Client: The target is a DUF1566 domain-containing protein from Pseudomonadota.

Target sequence: MKKSIYGLLITTLLLSNSVVAECRYQHSEQASEKRFTINEGQIFDAKTNLTWQRCSLGTHWSSAESCTGKVEYLSLREAKERAALFSDGWRLPNIEELFSLLDMDCTKPSINTKYFPDLVESVEGSPYWSSTEVSDLPILFYFIDFWNGNADGHTEGFHLAVRLVKSS

Starting nanobody: QVQLVETGGGLVQPGGSLRLSCTASGFTYNQNLMTWYRQAPGKQRELVAVITYSNGFTNYTDSVRGRFTISRDNTKNMVYLQMNSLKPEDTAVYYCNVGFSKSWGQGTQVTVSS

Folding the sequences together gives this model.
């Protein structure tokens, strides 16, 4: 009888000590609620006056309040063509818009997953296209790796994830 | 804020070499692509070289390809520009930059004069 009680206590203690890398602002729900307005599969960001798709291309917001399907990894050309199929002002973000979603107070991922719950870790992090060219030097476009929290560049033929945005 | 400090410039003869260094601070610097730009007096700032963070891909403007080499040391938060076979037309102030930042350091003067 006494061993069963110790077993439960050990189990409880092990669960309470499980820590994953987290945000410095993990208790700042009030700040997030002032910034982000959830509307089903869309997020309005009051900081930037932008509206975002909650689900990356290849997935869609479901009645289970999650993104269902499989994230598509697209060349920049394919991403632009896919975005052009959306009405209502949806487009690829530029680098500054995409960077505005990065939460530098968080790690792995560096984004608020309550509002953007579809991040998938891969060997290459979680890289997302922007429409912004790095320079006049050939053929690099900015992307954000939302897993590691960096802004980097790739050639337009590489296959990355896409999150659409519109001006509100 | 990102802080950028360029060093290693100087006066050299044509055909000489210089190694520029960029020290940066800030969380986003050591995880972003890095660039070198240059600006001659009265000219627009032009891109010289780029190095990515995640896979170390490099590229160069045509006028320096084969003569300049960009590299980075992520453990020291450093980026370098090795400049060989220098020409008078390489005379400029050289600046590094991080990601898409619009913040600039003081730059470092490179003067190539016979």
């Amino acid at each position: 009888m006494k061993k069963s009680i110790y077993g439960l206590l050990i189990t409880t203690l092990l669960l309470s000590n499980s820590v994953v890398a987290e945000c410095r602002y993990q208790h700042s729900e009030q700040a997030s609620e002032k910034r982000f307005t959830i509307n089903e599969g869309q997020i309005f960001d009051a900081k930037t006056n932008l509206t975002w798709q909650r689900c990356s291309l290849g997935t869609h917001w479901s009645s289970a309040e999650s993104c269902t399907g499989k994230v598509e990894y697209l060349s920049l050309r394919e991403a632009k063509e896919r975005a052009a199929l959306f009405s209502d002002g949806w487009r690829l973000p530029n680098i500054e818009e995409l960077f505005s979603l990065l939460d530098m107070d968080c790690t792995k991922p560096s984004i608020n997953t309550k509002y953007f719950p579809d991040l998938v870790e891969s060997v290459e992090g979680s890289p997302y296209w922007s429409s912004t060219e790095v320079s006049d030097l050939p053929i690099l476009f900015y992307f954000i790796d939302f897993w590691n929290g960096n802004a980097d560049g790739h050639t337009e033929g590489f296959h990355l994830a896409v999150r659409l945005v519109k001006s509100s | 804020q990102v802080q950028l400090v360029e060093t290693g410039g100087g006066l050299v003869q044509p055909g000489g070499s210089l190694r520029l260094s960029c020290t940066a601070s800030g969380f986003t610097y050591n995880q972003n692509l890095m660039t070198w730009y240059r600006q001659a007096p009265g000219k627009q700032r032009e891109l010289v070289a780029v190095i990515t963070y995640s896979n170390g891909f490099t590229n160069y403007t045509d006028s320096v390809r084969g003569r300049f080499t960009i590299s980075r040391d992520n453990t020291k938060n450093m980026v370098y520009l090795q400049m060989n076979s220098l020409k008078p037309e390489d005379t400029a102030v050289y600046y590094c930059n991080v990601g898409f930042s619009k913040s600039w350091g003081q730059g470092t003067q490179v003067t190539v004069s016979s």

Consultant: Every structure and binding change here is a computed prediction, with no measurement to confirm it.

Client: The first candidate is F100L, numbering each chain sequentially. In the binder's CDR3, F100 packs against target I95, E96, F99, Y142 and A151. Is this variant predicted to be the better binder?

Consultant: No, predicted far worse, and it has no reliable pose. Leucine is still hydrophobic, but probably cannot replace a broad, flat ring among the target's aromatic side chains.

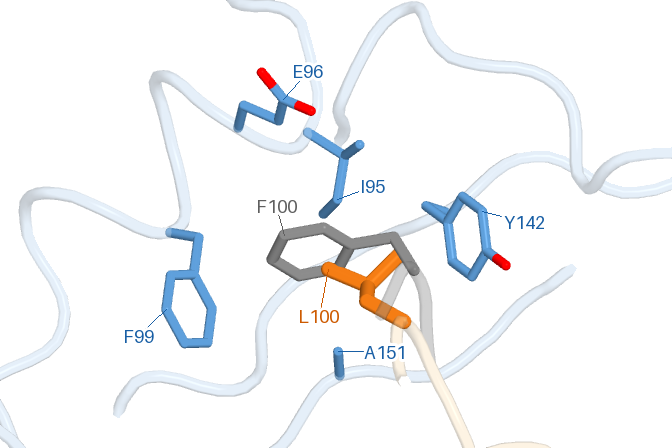
F100L beside target I95, E96, F99, Y142 and A151, with the old side chain gray, the new one orange and the target's residues blue. Only one of the repeated predictions is pictured each time, with dashes for its possible hydrogen bonds; the discussion ignores those that don't recur across predictions.

Client: Classify the predicted effect of F100R, at that same patch, as increased, decreased or unchanged binding.

Consultant: Decreased, sharply, with no dependable placement on the target. Arginine could in principle pair with target E96, but a charge likely suits the neighboring hydrophobic residues poorly.

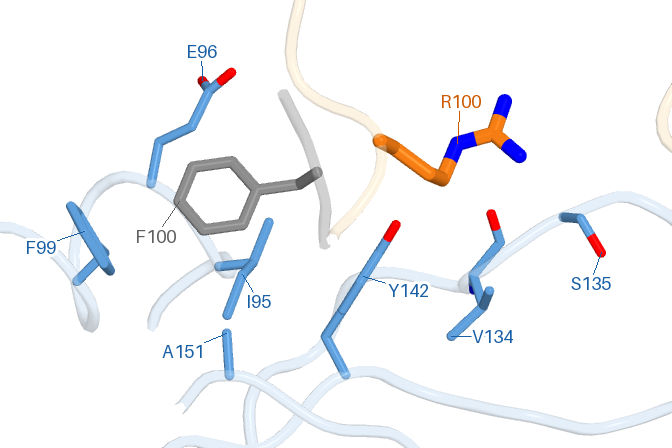
F100R, overlaid on the earlier design's pose, near target I95, E96, F99 and Y142.

Client: The binder's F57, in CDR2, rests on target L140. Does F57S weaken binding?

Consultant: Yes, it is predicted to, and the pose becomes uncertain. A small, polar serine presumably offers little to this hydrophobic spot.

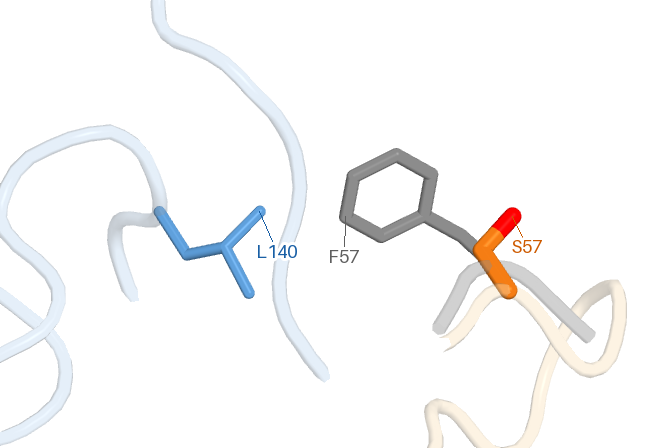
F57S beside target L140.

Client: In CDR1, the binder's N32 touches target A151 and hydrogen-bonds to its backbone. Would you keep N32W or drop it?

Consultant: Keep it; predicted binding improves, making this the baseline. Tryptophan gives up the hydrogen bond but lies against target F99, N150 and A151, while binder V50 gains contact with target L137. The wider packing surface probably outweighs the lost bond.

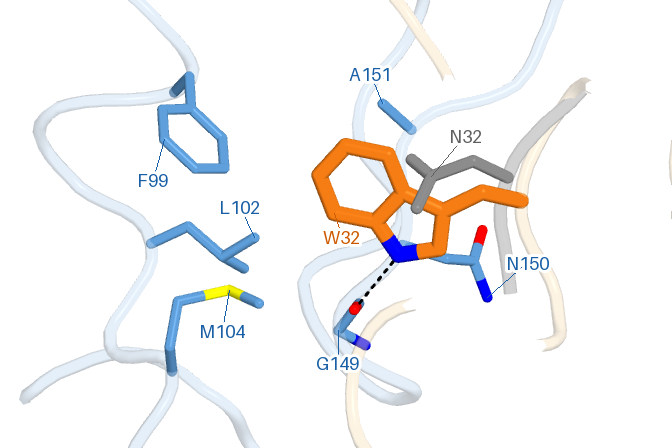
N32W among target F99, N150 and A151.

Client: With W32 in place, binder F100 still meets target I95, E96, F99, Y142 and A151. Does F100L make this baseline bind better?

Consultant: No, it is predicted to bind far worse, without a convincing pose. The added tryptophan apparently cannot compensate for losing this ring.

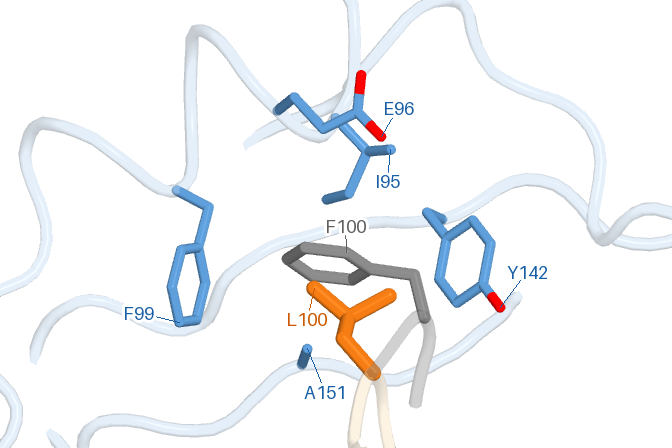
F100L with target I95, E96, F99, Y142 and A151.

Client: Binder F57 now lies against target I139 and L140. If the baseline acquires F57K, which way would binding move?

Consultant: Probably nowhere; the prediction stays flat, and F57 remains. Lysine makes no lasting target contact, so the ring seems dispensable here. The contacts don't explain why serine fares worse, and those two candidates start from different baselines.

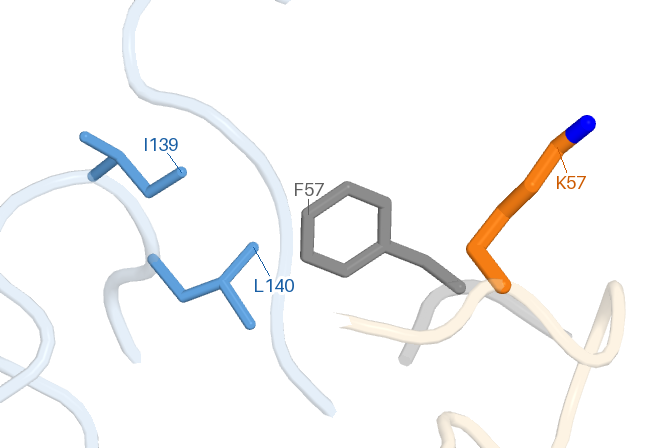
F57K beside target I139 and L140.

Client: The binder's Y53, in CDR2, hydrogen-bonds through its backbone to target D152. Is Y53L predicted to be the better binder?

Consultant: No, predicted comparable, so Y53 stays. Leucine keeps that bond, which needs no particular side chain, and touches target N150 and D152. Binder Y29 gains contact with target F99, but binder W32 and T52 lose target N150 and G153, respectively. The gains and losses may cancel.

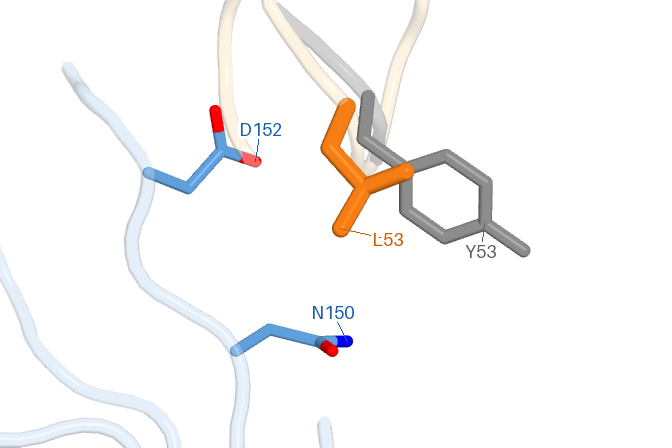
Y53L near target N150 and D152.

Client: In CDR3, binder G99 makes a backbone hydrogen bond to target Y142. How would you classify the effect of G99A on binding?

Consultant: Increased, by prediction, so A99 joins W32 in the baseline. The bond persists and no new contact at this position accounts for the gain. Alanine is less flexible than glycine and may steady the loop next to binder F100.

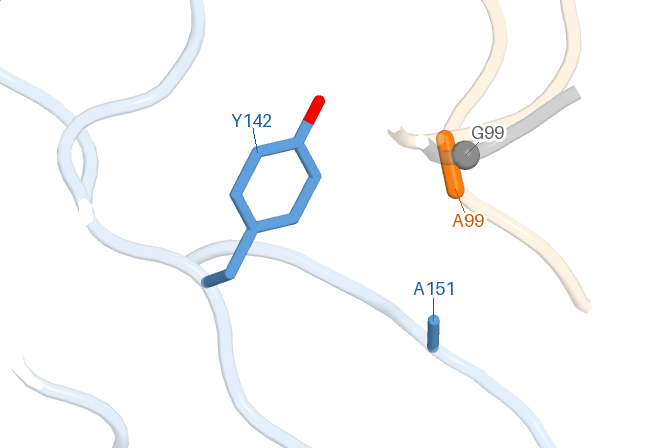
G99A near target Y142 and A151.

Client: Binder F100 now contacts target I95, E96, F99 and Y142, with a backbone hydrogen bond to Y142. Does F100L weaken binding in this setting?

Consultant: Yes, the predicted loss is large. Leucine does settle against target I95, F99, Y142 and A151, but binder positions 99 and 100 lose their bonds to Y142, and binder Q31 stops packing against target N150. Reaching the patch seems insufficient without the ring's shape.

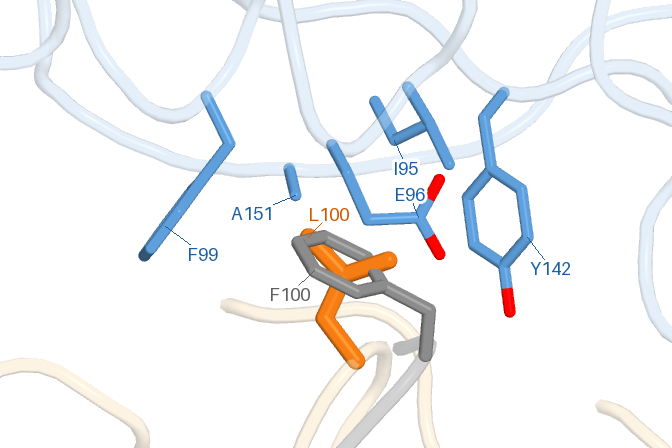
F100L among target I95, E96, F99, Y142 and A151.

Client: The binder's N55, in CDR2, touches and hydrogen-bonds to target H154. Keep N55E or drop it?

Consultant: Either way; predicted binding doesn't shift, and the baseline retains N55. Glutamate still touches H154 without the bond, and binder S54 loses its side-chain bond to target D152. Neither bond appears decisive here.

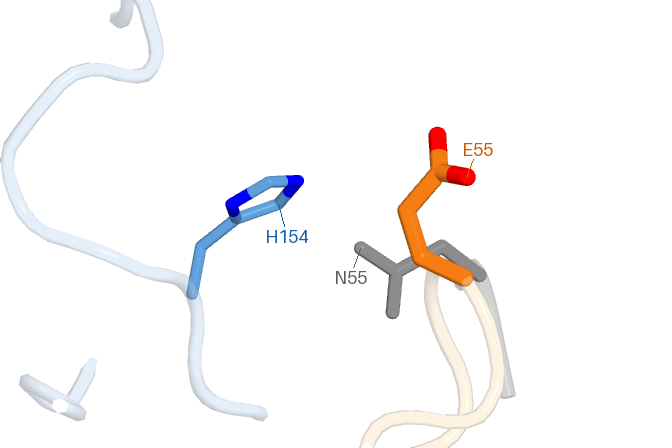
N55E beside target H154.

Client: Does F100Y, changing the binder's ring against target I95, E96, F99 and Y142, improve binding?

Consultant: No, modelled binding is far worse. Tyrosine touches the same four residues, but the backbone bond to Y142 disappears. Its hydroxyl may be costly to bury or may nudge the loop out of position, so being aromatic is apparently not enough.

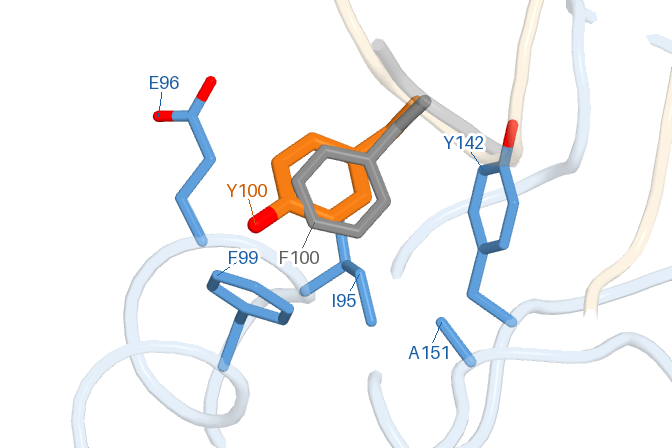
F100Y with target I95, E96, F99, Y142 and A151.

Client: Suppose the baseline acquires F100Q, facing those same four target residues. Which direction would binding move?

Consultant: Downward, most likely, and steeply; the prediction offers no trustworthy pose. A flexible, polar amide is probably a poor match for this largely hydrophobic patch.

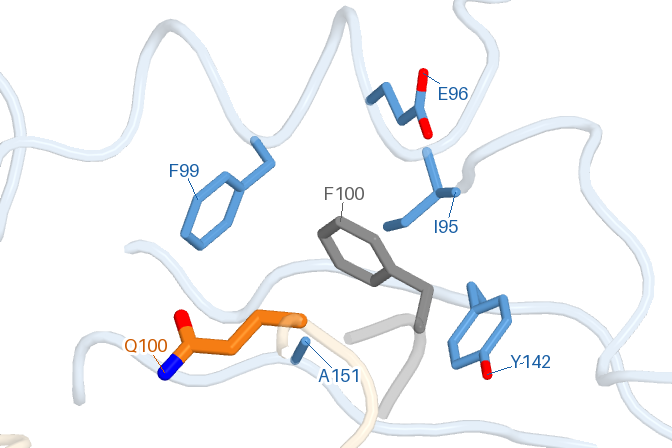
F100Q, overlaid on the earlier design's pose, near target I95, E96, F99, Y142 and A151.

Client: N55T replaces the binder asparagine that touches and bonds to target H154. Is this candidate predicted to bind better?

Consultant: No, predicted comparable, and the baseline stands. Threonine only grazes H154. Together with glutamate, it suggests that this contact contributes little.

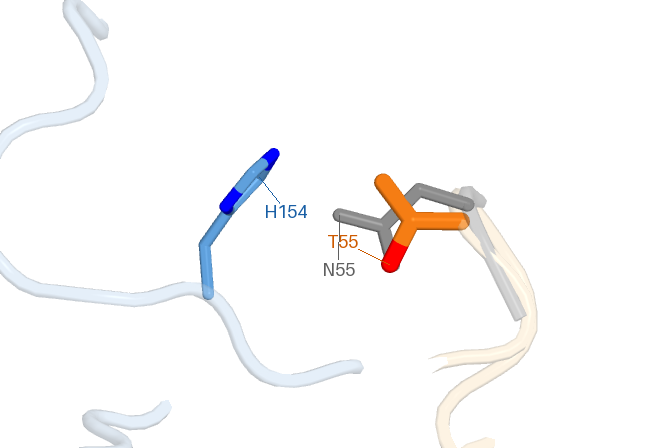
N55T beside target H154.

Client: In CDR1, binder L33 packs against target V134, Y142 and D152 and shares a backbone-to-backbone hydrogen bond with A151. Is binding increased, decreased or unchanged with L33F?

Consultant: Greatly decreased in the prediction, with no well-defined pose. The backbone pairing likely holds this side chain close to the target's strand, leaving little room for a rigid ring.

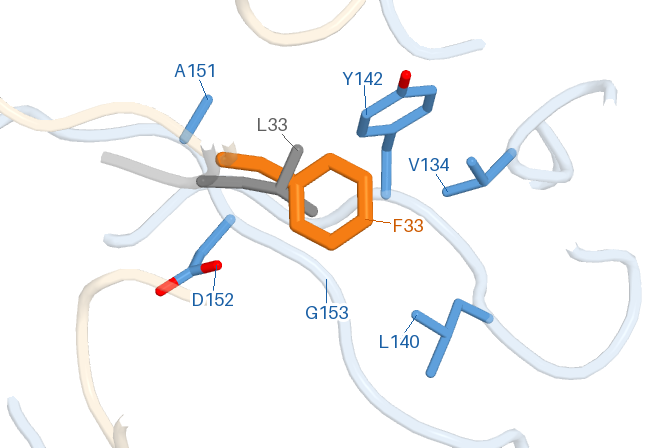
L33F among target V134, Y142, A151 and D152.

Client: Binder A99 has its backbone bond to target Y142. Does A99L weaken binding?

Consultant: Yes, it is expected to. Leucine touches target I95 and Y142, and binder N55 gains a bond to the backbone of target G153. However, binder positions 99 and 100 both lose their backbone bonds to Y142. Binder Y37 also loses its bond to target S135, and binder V50 its contact with target L140. The extra bulk probably shifts how the nanobody sits.

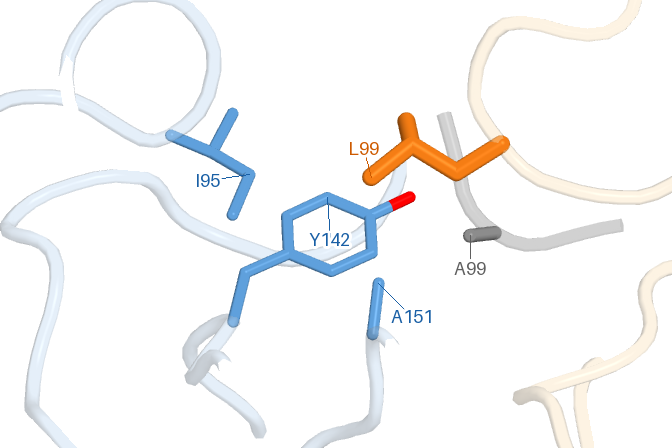
A99L near target I95, Y142 and A151.

Client: The binder's Q31, in CDR1, lies against target N150 and hydrogen-bonds to it through both backbone and side chain. Would you keep Q31R or drop it?

Consultant: Keep it; computed binding improves, and R31 enters the baseline. Arginine loses those bonds but stretches along target N148 and N150. Binder T52 gains contact with target L140, and binder S54 touches target F143 and bonds to the backbone of G153, although binder F100 loses its backbone bond to target Y142. No salt bridge appears, so longer reach and a closer CDR2 fit are plausible reasons.

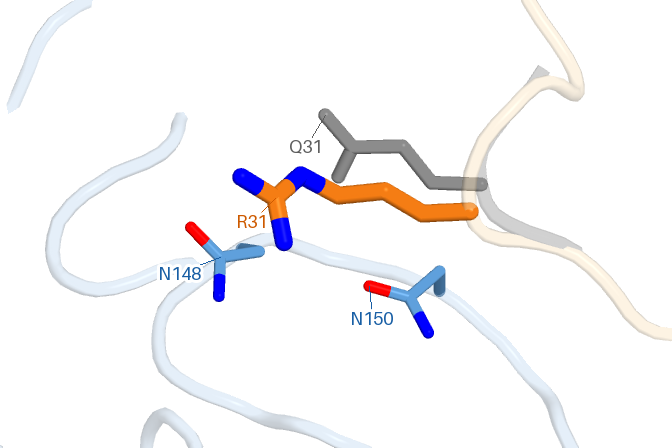
Q31R beside target N148 and N150.

Client: Binder L33 still sits against target V134, Y142 and D152, its backbone paired with that of A151. Does L33S make the nanobody bind better?

Consultant: No, it is predicted to bind far worse, and it cannot be placed reliably. Serine is probably too small and polar to fill the space leucine occupies. With phenylalanine also faring badly, the site seems to need a hydrophobic side chain of closely matched size.

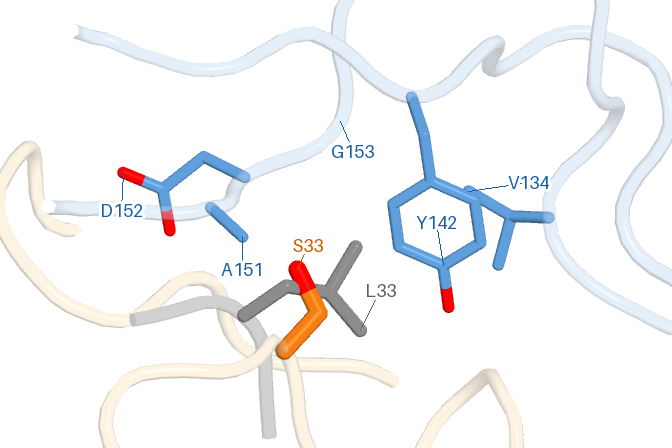
L33S among target V134, Y142, A151, D152 and G153.

Client: In CDR2, binder S54 touches target F143, bonds to the backbone of target G153, and bonds to target D152 through both its own backbone and its side chain. If the baseline acquires S54E, which direction would binding move?

Consultant: Downward, by prediction, so S54 stays. Of those interactions only the backbone bond to D152 survives, and glutamate sits near the target's acidic E124 and D152. Binder F100 regains its bond to target Y142, while binder V50 loses target L137. Charge repulsion and the loss of serine's compact fit probably explain the decline.

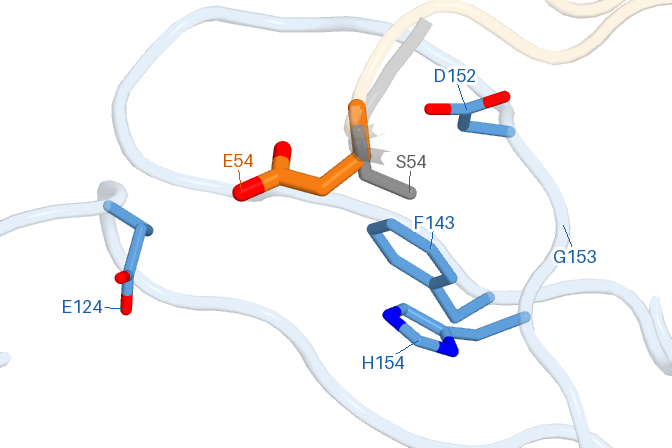
S54E near target E124, F143, D152, G153 and H154.

Client: Which design comes out best overall?

Consultant: The one carrying the mutations N32W, G99A and Q31R. It is predicted to bind far better than the starting nanobody, and its interface is modelled with confidence.

Final sequence: QVQLVETGGGLVQPGGSLRLSCTASGFTYNRWLMTWYRQAPGKQRELVAVITYSNGFTNYTDSVRGRFTISRDNTKNMVYLQMNSLKPEDTAVYYCNVAFSKSWGQGTQVTVSS

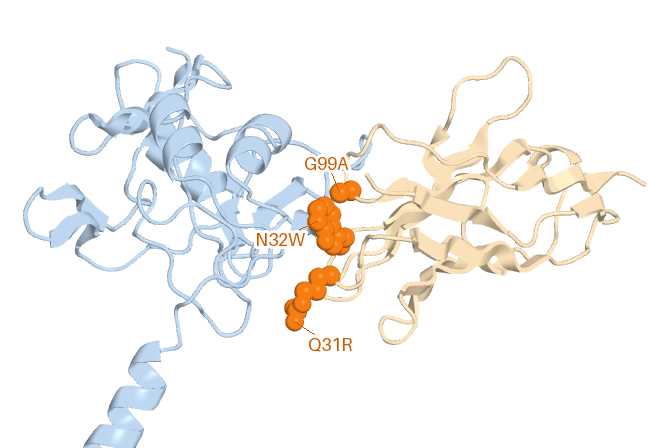
The whole final complex, with the target pale blue, the binder pale orange and the side chains from Q31R, N32W and G99A as orange spheres.

Client: What does this target want from a binder?

Consultant: The predictions favor two closely fitted hydrophobic anchors. Binder position 100 wants phenylalanine against target I95, E96, F99 and Y142; leucine, arginine, glutamine and even tyrosine fare far worse. Binder position 33 wants leucine against target V134, Y142 and D152, with neither a ring nor a small polar residue serving instead.

Around these anchors, they favor a broad tryptophan at binder position 32 over target F99, N150 and A151, and a long arginine at 31 along target N148 and N150. Binder position 99 does best with alanine, ahead of flexible glycine and bulky leucine. At binder position 54, they favor a compact, hydrogen-bonding serine and argue against a negative charge near target E124 and D152. Binder positions 53 and 55 tolerate the mutations tried, and 57 accepts lysine, though serine there is best avoided.